# Editing a nanobody against a carboxymuconolactone decarboxylase family protein

The target is a carboxymuconolactone decarboxylase family protein from Actinomycetes, possibly a single domain of it. The binder is a nanobody (VHH) of 120 residues.

Target sequence: MARLTPVARRAAPPQVRAIYDDIFSPGRDPVAEPGTATGSPGDFWTVLANVPEIIVHARAFADDFVRSTSRELSRAQRELVIVRAAFNVESRFEYSQHRKFLRATGYPEEKADEIPVWTTSTAFSPQERVLLALTDEISLGGGRSQDITYDRLRAHFSEVAIVEASYIAAQYVMFGLLCRSLQLEYDAIPERCEEVTPQ

Starting nanobody: EVQLVESGGGLVQPGGSLRLSCTTSTSVFSEMAFGWYRQAPGKQRELVASISDEGITNYADSMKGRFTISRDNARNTVFLEMNNLTTEDTAVYYCNALLIRFGYMYDEYWGQGTQVTVSS

Modelled complex:
Amino acid sequence: MARLTPVARRAAPPQVRAIYDDIFSPGRDPVAEPGTATGSPGDFWTVLANVPEIIVHARAFADDFVRSTSRELSRAQRELVIVRAAFNVESRFEYSQHRKFLRATGYPEEKADEIPVWTTSTAFSPQERVLLALTDEISLGGGRSQDITYDRLRAHFSEVAIVEASYIAAQYVMFGLLCRSLQLEYDAIPERCEEVTPQ
Amino acid sequence: EVQLVESGGGLVQPGGSLRLSCTTSTSVFSEMAFGWYRQAPGKQRELVASISDEGITNYADSMKGRFTISRDNARNTVFLEMNNLTTEDTAVYYCNALLIRFGYMYDEYWGQGTQVTVSS
């Protein structure tokens, strides 16, 4: 159960209502009918809607960096970074959602199951391994990246792609910390988003 | 509203073949990723095969070479061709669809399942 009060549609300003219509279907009040129309948790949007600019920015970020077809990183590469960042900050919501998005790109599930142990796994290409290393330096190492990591990044990626990967990793550390601190991973819907559970 | 309807299950002898179909009516079929999952009695649901909106396929290792997933966007249908079936393939098979609309929301759909029984 979220720590703060979600914003009901009736109380929401127009820019929030427009985002609600896109996420939860036109006219639906996501507080009275929790989750998305298909049962996905909605607390991230409805609780953070207490500051409308936050969900406006979160939507813009998702459009430009997660959903976009015009980034130098592929959808699969971006979701790989997000899944690893979510795993590292222990955000079950973000991990579960982005495992689904990674699968939707055609990424093999058995390979994705090895993301938690990528350092000992043989499943990942050199390009994937350096993205995972960068993600760990950001999400676990506090941004203390090694010169060798950047040497290897430059061998595989343009500077634009490196900035994209770094920004996405840092953004999902921030989203994950918010989800955990505000307890946004829990809502009142009868079904939880548990697509992948190790064990 | 998207509904997934599986068909093609049934009883088959070991070494036999079946073709499962998952049909839906939606204007966004070509934007969806699909998967076939199965659940045997007493076991967890497991992925069998998946196909992305761009047609990229993946298979669980134990299914590779025996099963083929495909999609027909013109008929809003996803197929699973299953060959060389064994009794270990006995399970309820589920169609799954995932639509990622704006990168921050998804819709996930499940069919009701179709029974596959491999028995002599």

Residues are numbered sequentially along each chain, without an antibody numbering scheme. All structures and binding changes here are computed predictions, not observations.

In the starting design, the nanobody's CDR3 reaches across target helices and a loop carrying target Thr38 and Ser40. CDR2 lies along target Thr105, Gly106 and Pro108, and CDR1 touches target Ala104. The framework also takes part, meeting target Arg103, Glu109 and Glu110.

Each mutant is compared with the parent sequence, meaning the best design so far.

## 1. Mutant F102W

Binder Phe102, in CDR3, rests against target Arg67. With F102W, is the nanobody predicted to gain or lose affinity?

It is predicted to lose affinity. The mutant cannot be placed reliably on the target, so its contacts are unknown. Tryptophan keeps an aromatic face, but its larger ring may not fit beside the arginine.

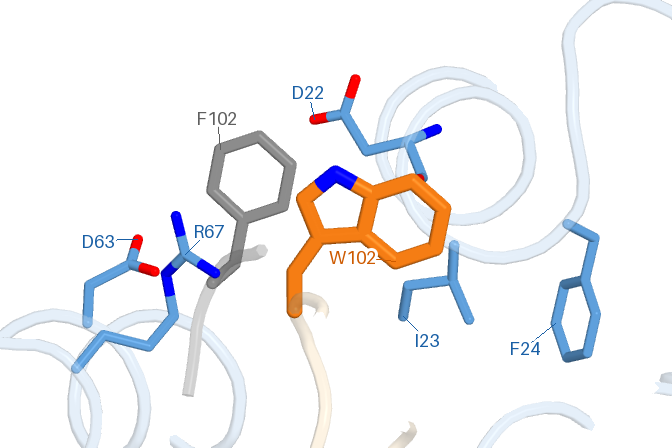
F102W near target Asp22, Asp63 and Arg67, with the old side chain gray, the new one orange and target residues blue. Only one of the repeated predictions is pictured each time, with dashes for its possible hydrogen bonds; the discussion ignores those that don't recur across predictions.

## 2. Mutant Y109N

Binder Tyr109, at the end of CDR3, leans on Thr38 in a target loop. Following Y109N, how does modelled binding compare with the parent sequence?

It is worse, and the binding position is uncertain. A short, polar asparagine probably cannot cover the threonine as a broad ring does.

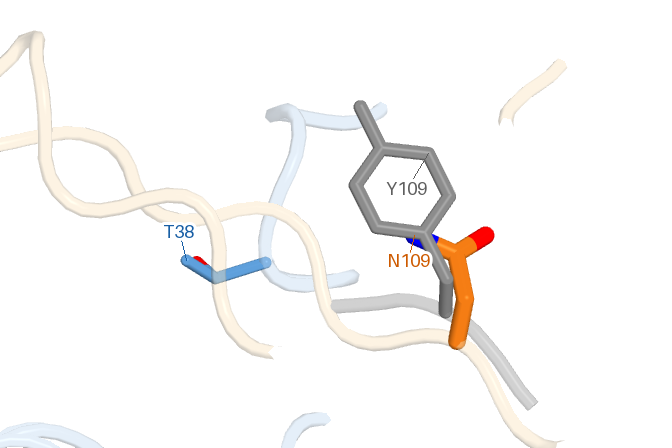
Y109N beside target Thr38.

## 3. Mutant M105S

Binder Met105, in CDR3, touches target Ile23. Is M105S expected to bind at least as well as the parent sequence?

No, it falls short, with no dependable model of the complex. Serine likely lacks both the reach and the nonpolar surface to meet the isoleucine.

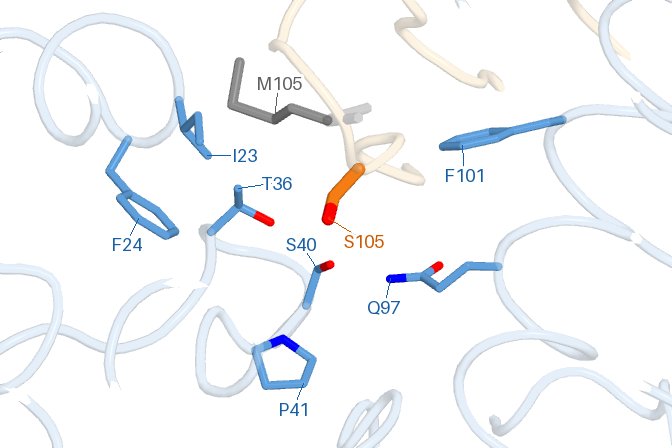
M105S with target Ile23, Phe24, Thr36 and Ser40.

## 4. Mutant E108R

Binder Glu108, in CDR3, only grazes target Thr38 and Arg103. Would E108R be a gain or a loss for predicted binding?

Seemingly a loss, and the mutant finds no settled position. Such light contacts explain little, though a positive charge may be unwelcome near target Arg103.

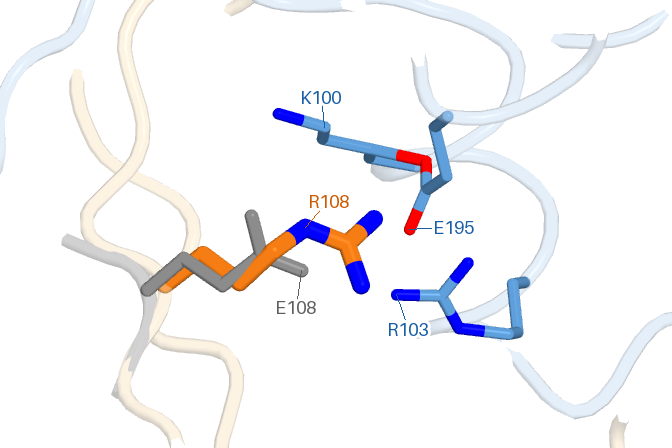
E108R, laid onto the parent's pose, near target Lys100, Arg103 and Glu195.

## 5. Mutant N58H

Binder Asn58, in CDR2, hydrogen-bonds to the backbone of target Gly106 and touches target Pro108. Is the computed binding of N58H tighter, looser or the same?

Looser. No trustworthy arrangement emerges, but a rigid imidazole ring may be too bulky this close to the target's loop.

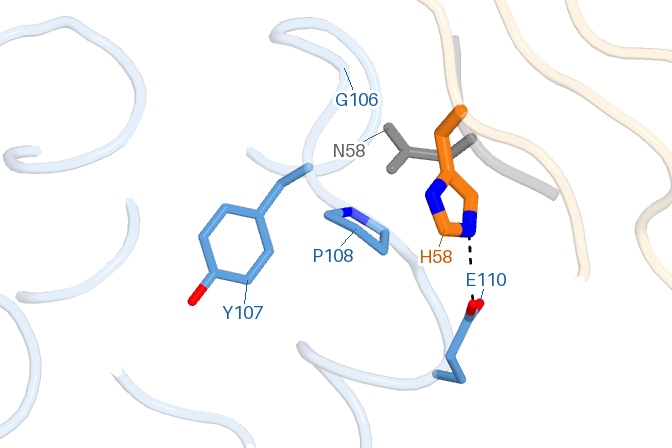
N58H beside target Gly106, Tyr107 and Pro108.

## 6. Mutant Y104K

Binder Tyr104, in CDR3, sits against Trp45 and Ala62 on target helices. After Y104K, how well is the nanobody expected to bind?

Probably less well than before, and its placement is unclear. Lysine's charge would be costly to bury among these largely nonpolar neighbors.

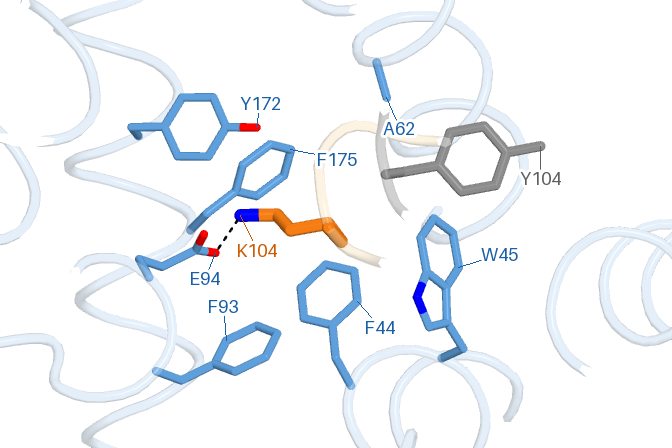
Y104K among target Trp45, Ala62, Tyr172 and Phe175.

## 7. Mutant I56Q

Binder Ile56, in CDR2, lies over target Gly106. Does I56Q raise or lower predicted affinity?

It lowers it, leaving the complex poorly defined. Glycine exposes a flat stretch of backbone, which a compact hydrophobic side chain may cover better than a flexible, polar one.

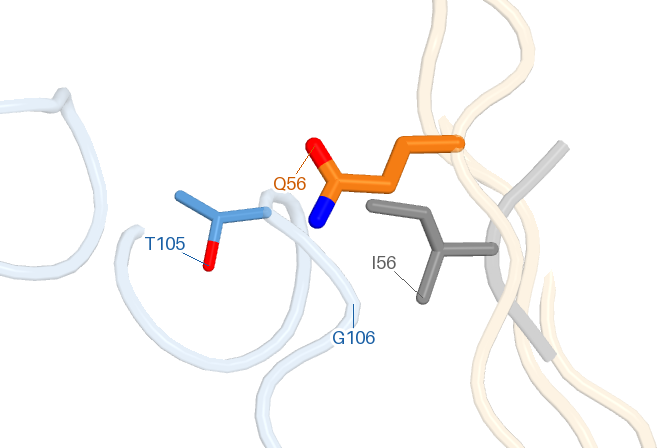
I56Q next to target Thr105 and Gly106.

## 8. Mutant L98I

Binder Leu98, near the base of CDR3, contacts target Lys100. How does L98I compare with the parent sequence in modelled binding?

It binds worse, without a reliable docking position. The two residues are equally large and similarly hydrophobic, so shape is the likely cause: isoleucine branches closer to the backbone.

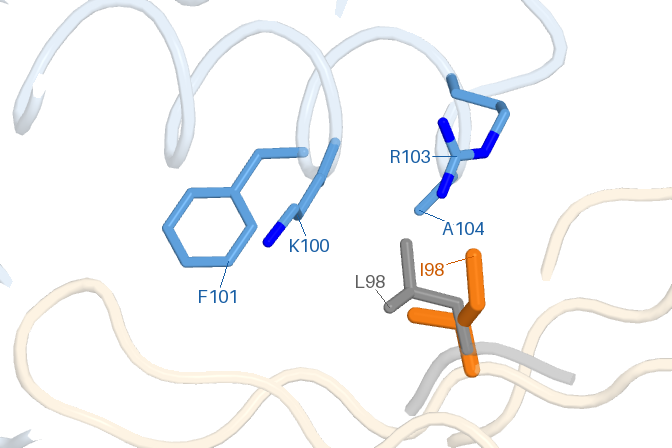
L98I with target Lys100, Phe101, Arg103 and Ala104.

## 9. Mutant D53E

Binder Asp53, in CDR2, forms a salt bridge with target Arg75. Does D53E at least match the parent sequence in predicted binding?

No, it falls below it, and whether the bridge survives is unknown because the modelled complex is uncertain. The charge is unchanged, so the extra methylene may put the carboxylate out of position.

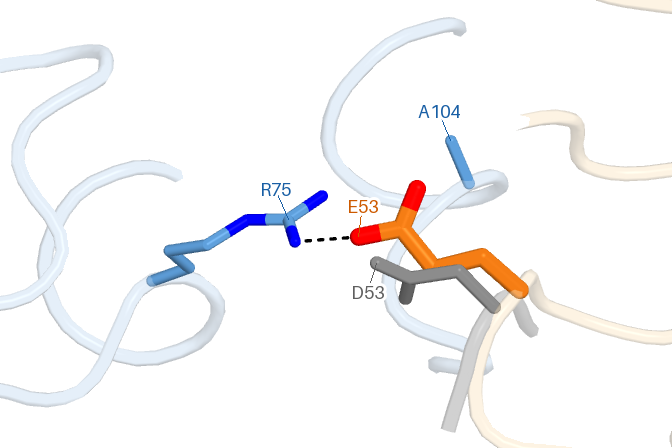
D53E near target Arg75 and Ala104.

## 10. Mutant E108P

Binder Glu108 still makes only glancing contact with target Thr38 and Arg103. Does E108P look like a gain or a loss for computed binding?

Apparently a loss, with no firm placement. Proline could distort CDR3, but both it and arginine remove a negative charge near target Arg103, which may be the common cause.

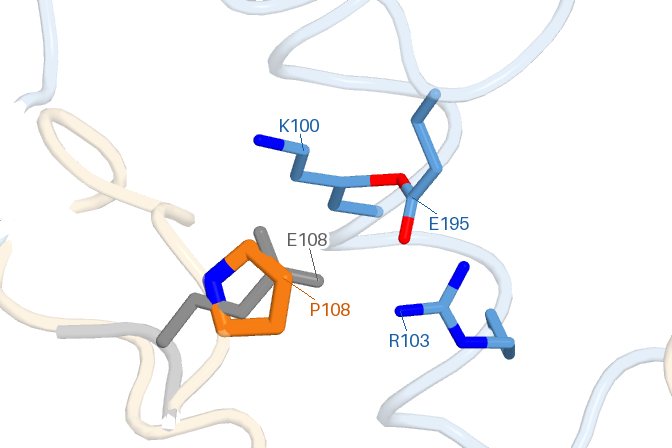
E108P, laid onto the parent's pose, near target Lys100, Arg103 and Glu195.

## 11. Mutant N58A

Binder Asn58 bonds to the target Gly106 backbone and lies against target Pro108. What is the predicted verdict on N58A: tighter, looser or the same?

Much tighter, and this mutant becomes the parent sequence. Ala58 gives up the hydrogen bond but keeps touching Pro108. Elsewhere, binder Leu47 gains contact with target Arg103, and binder Met105 with target Phe24 and Gly42.

Since the larger histidine fared worse, a small side chain here may let the whole nanobody settle more snugly. A hydrogen bond is not always worth the room it takes.

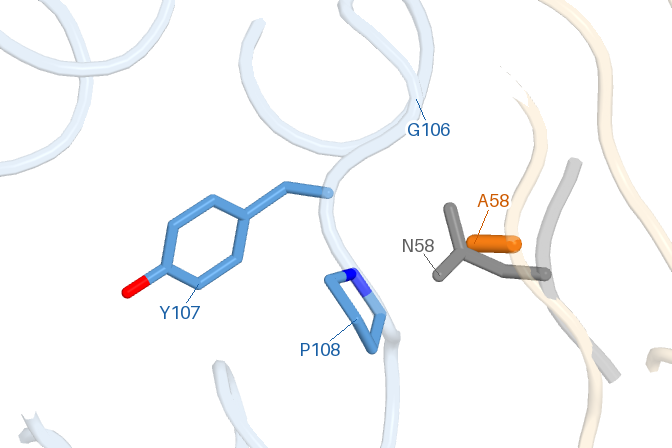
N58A beside target Gly106, Tyr107 and Pro108.

## 12. Mutant F102W with Ala58

In the new parent sequence, binder Phe102 touches target Asp22, Asp63 and Arg67. How well is the nanobody expected to bind after F102W in this setting?

Probably far less well than before, and the model cannot place it with confidence. Tryptophan has now fared worse in both backgrounds, suggesting a space suited to the smaller ring.

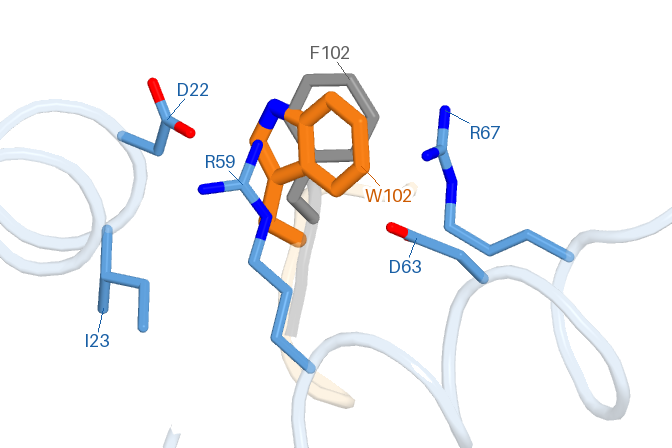
F102W among target Asp22, Ile23, Arg59, Asp63 and Arg67.

## 13. Mutant Y104N

Binder Tyr104 now contacts target Trp45, Ala62, Val66, His98, Phe101, Tyr172 and Phe175. It also hydrogen-bonds to Tyr172 and makes a backbone hydrogen bond with target Gln97. Is Y104N predicted to gain or lose affinity?

It is predicted to gain affinity, and the edit joins N58A in the parent sequence. Asn104 keeps the bonds to Gln97 and Tyr172 and still touches Ala62, Val66 and Phe101. The other ring contacts disappear, as does the contact of binder Met105 with target Gly42.

Lost contacts do not explain a gain. Perhaps tyrosine crowds this pocket, while asparagine supplies the hydrogen bond without that bulk or lysine's charge.

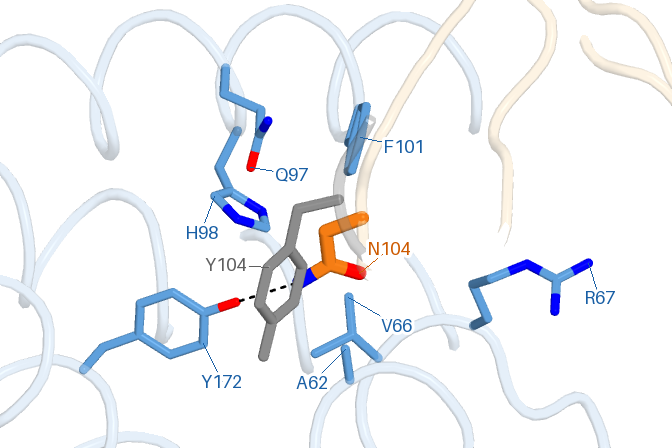
Y104N with target Ala62, Val66, Gln97, Phe101 and Tyr172.

## 14. Mutant G103D

Binder Gly103, in CDR3, makes backbone hydrogen bonds with target Trp45 and Asp63. Following G103D, how does modelled binding compare with the parent sequence?

It is comparable, so the parent sequence stays. Asp103 trades those bonds for ones to target His98 and Tyr172 and touches target Ala62 and Val66, but comes near the like-charged target Glu94. Binder Phe102 gains contacts with target Ile23, Trp45 and Arg59, while binder Asn104 loses Val66, Phe101 and its bond to Tyr172.

The aspartate seems to take over part of its neighbor's role, with gains and losses roughly cancelling.

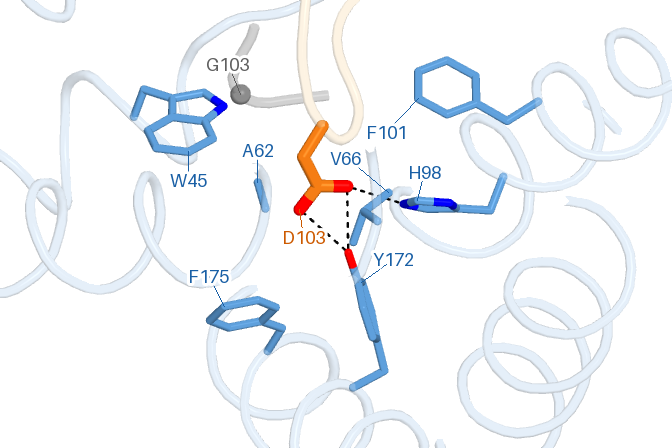
G103D among target Ala62, Val66, His98 and Tyr172.

## 15. Mutant G103H

Binder Gly103 again starts with its backbone bonded to target Trp45 and Asp63. Is G103H predicted to equal or surpass the parent sequence?

No, it falls short. His103 contacts target Phe44, Trp45, Ala62, Tyr172 and Phe175, hydrogen-bonds to Glu94 and Tyr172, and makes a backbone bond with His98. Glycine's original bonds are gone. Binder Phe102 shifts from target Arg67 toward Ile23, Trp45 and Arg59, and binder Asn104 loses target Val66 and Phe101.

The ring appears to win its contacts by displacing its neighbors, at a greater cost than the smaller aspartate.

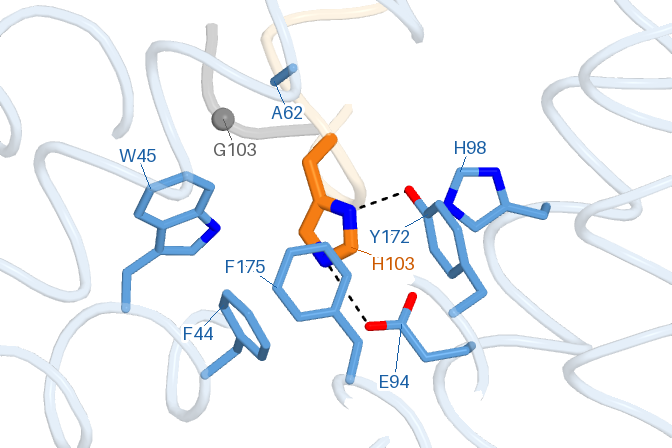
G103H, with the old binder laid onto the new pose, among target Trp45, Glu94, His98 and Tyr172.

## 16. Mutant R101G

Binder Arg101, in CDR3, hydrogen-bonds to target Ser25 and the backbone of target Ile23. Would R101G be a gain or a loss for predicted binding?

Seemingly a large loss, with no convincing model of the complex. Glycine has no side chain to make these bonds and may also loosen the loop.

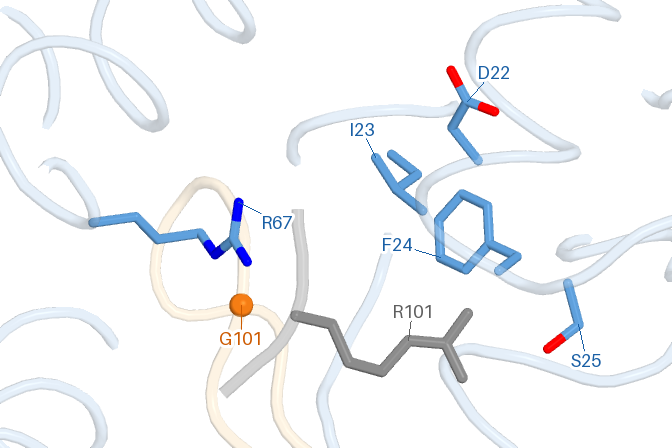
R101G, laid onto the parent's pose, near target Ile23, Phe24 and Ser25.

## 17. Mutant N104G

Binder Asn104 touches target Ala62, Val66 and Phe101, bonds to Tyr172 and makes a backbone bond with Gln97. Is the computed binding of N104G tighter, looser or the same?

Much looser, and the nanobody's position becomes uncertain. Although asparagine improved on tyrosine, the pocket apparently still needs a side chain. A glycine next to binder Gly103 may also make CDR3 too flexible.

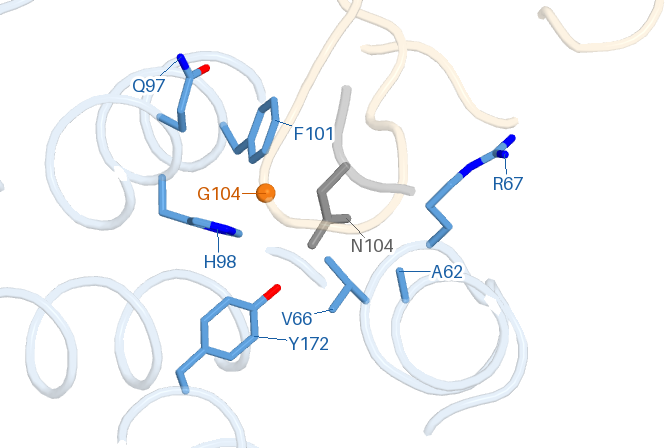
N104G with target Ala62, Val66, Gln97, Phe101 and Tyr172.

## The resulting design

The best design overall carries N58A/Y104N. It is predicted to bind far better than the starting nanobody, with a confidently modelled interface.

Final sequence: EVQLVESGGGLVQPGGSLRLSCTTSTSVFSEMAFGWYRQAPGKQRELVASISDEGITAYADSMKGRFTISRDNARNTVFLEMNNLTTEDTAVYYCNALLIRFGNMYDEYWGQGTQVTVSS

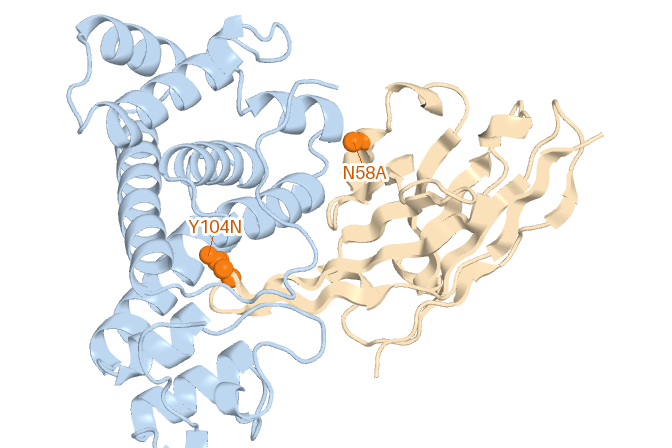
The whole final complex, with the target pale blue, the binder pale orange and the side chains that differ from the start as orange spheres.

## What does this target want from a binder?

The predictions favor a CDR3 that fits closely without crowding. At binder position 104, they prefer a compact, neutral side chain that can hydrogen-bond to target Tyr172: asparagine beats tyrosine, while lysine and glycine do poorly. Binder position 103 suits glycine and tolerates aspartate, but not histidine. Beside these, they favor binder Arg101 bonding to target Ile23 and Ser25, and binder Phe102, rather than tryptophan, against target Arg67.

Elsewhere in CDR3, they favor binder Leu98 against target Lys100, the long nonpolar Met105 against target Ile23 and Phe24, and binder Glu108 and Tyr109 by target Thr38. In CDR2, they favor the short acid Asp53 opposite target Arg75, hydrophobic Ile56 over target Gly106, and a small alanine at position 58 against target Pro108. Framework contacts from binder Tyr37, Leu47 and Asp61 persist, but no mutant tests them.

The predictions argue against added bulk at binder positions 58, 102 and 103, positive charge at 104 or 108, and proline at 108. They also disfavor polar replacements at 56, 105 and 109, and stripping away the side chain at 101 or 104. Even the conservative edits L98I and D53E lower predicted binding, so shape and length appear to matter as well as chemical class.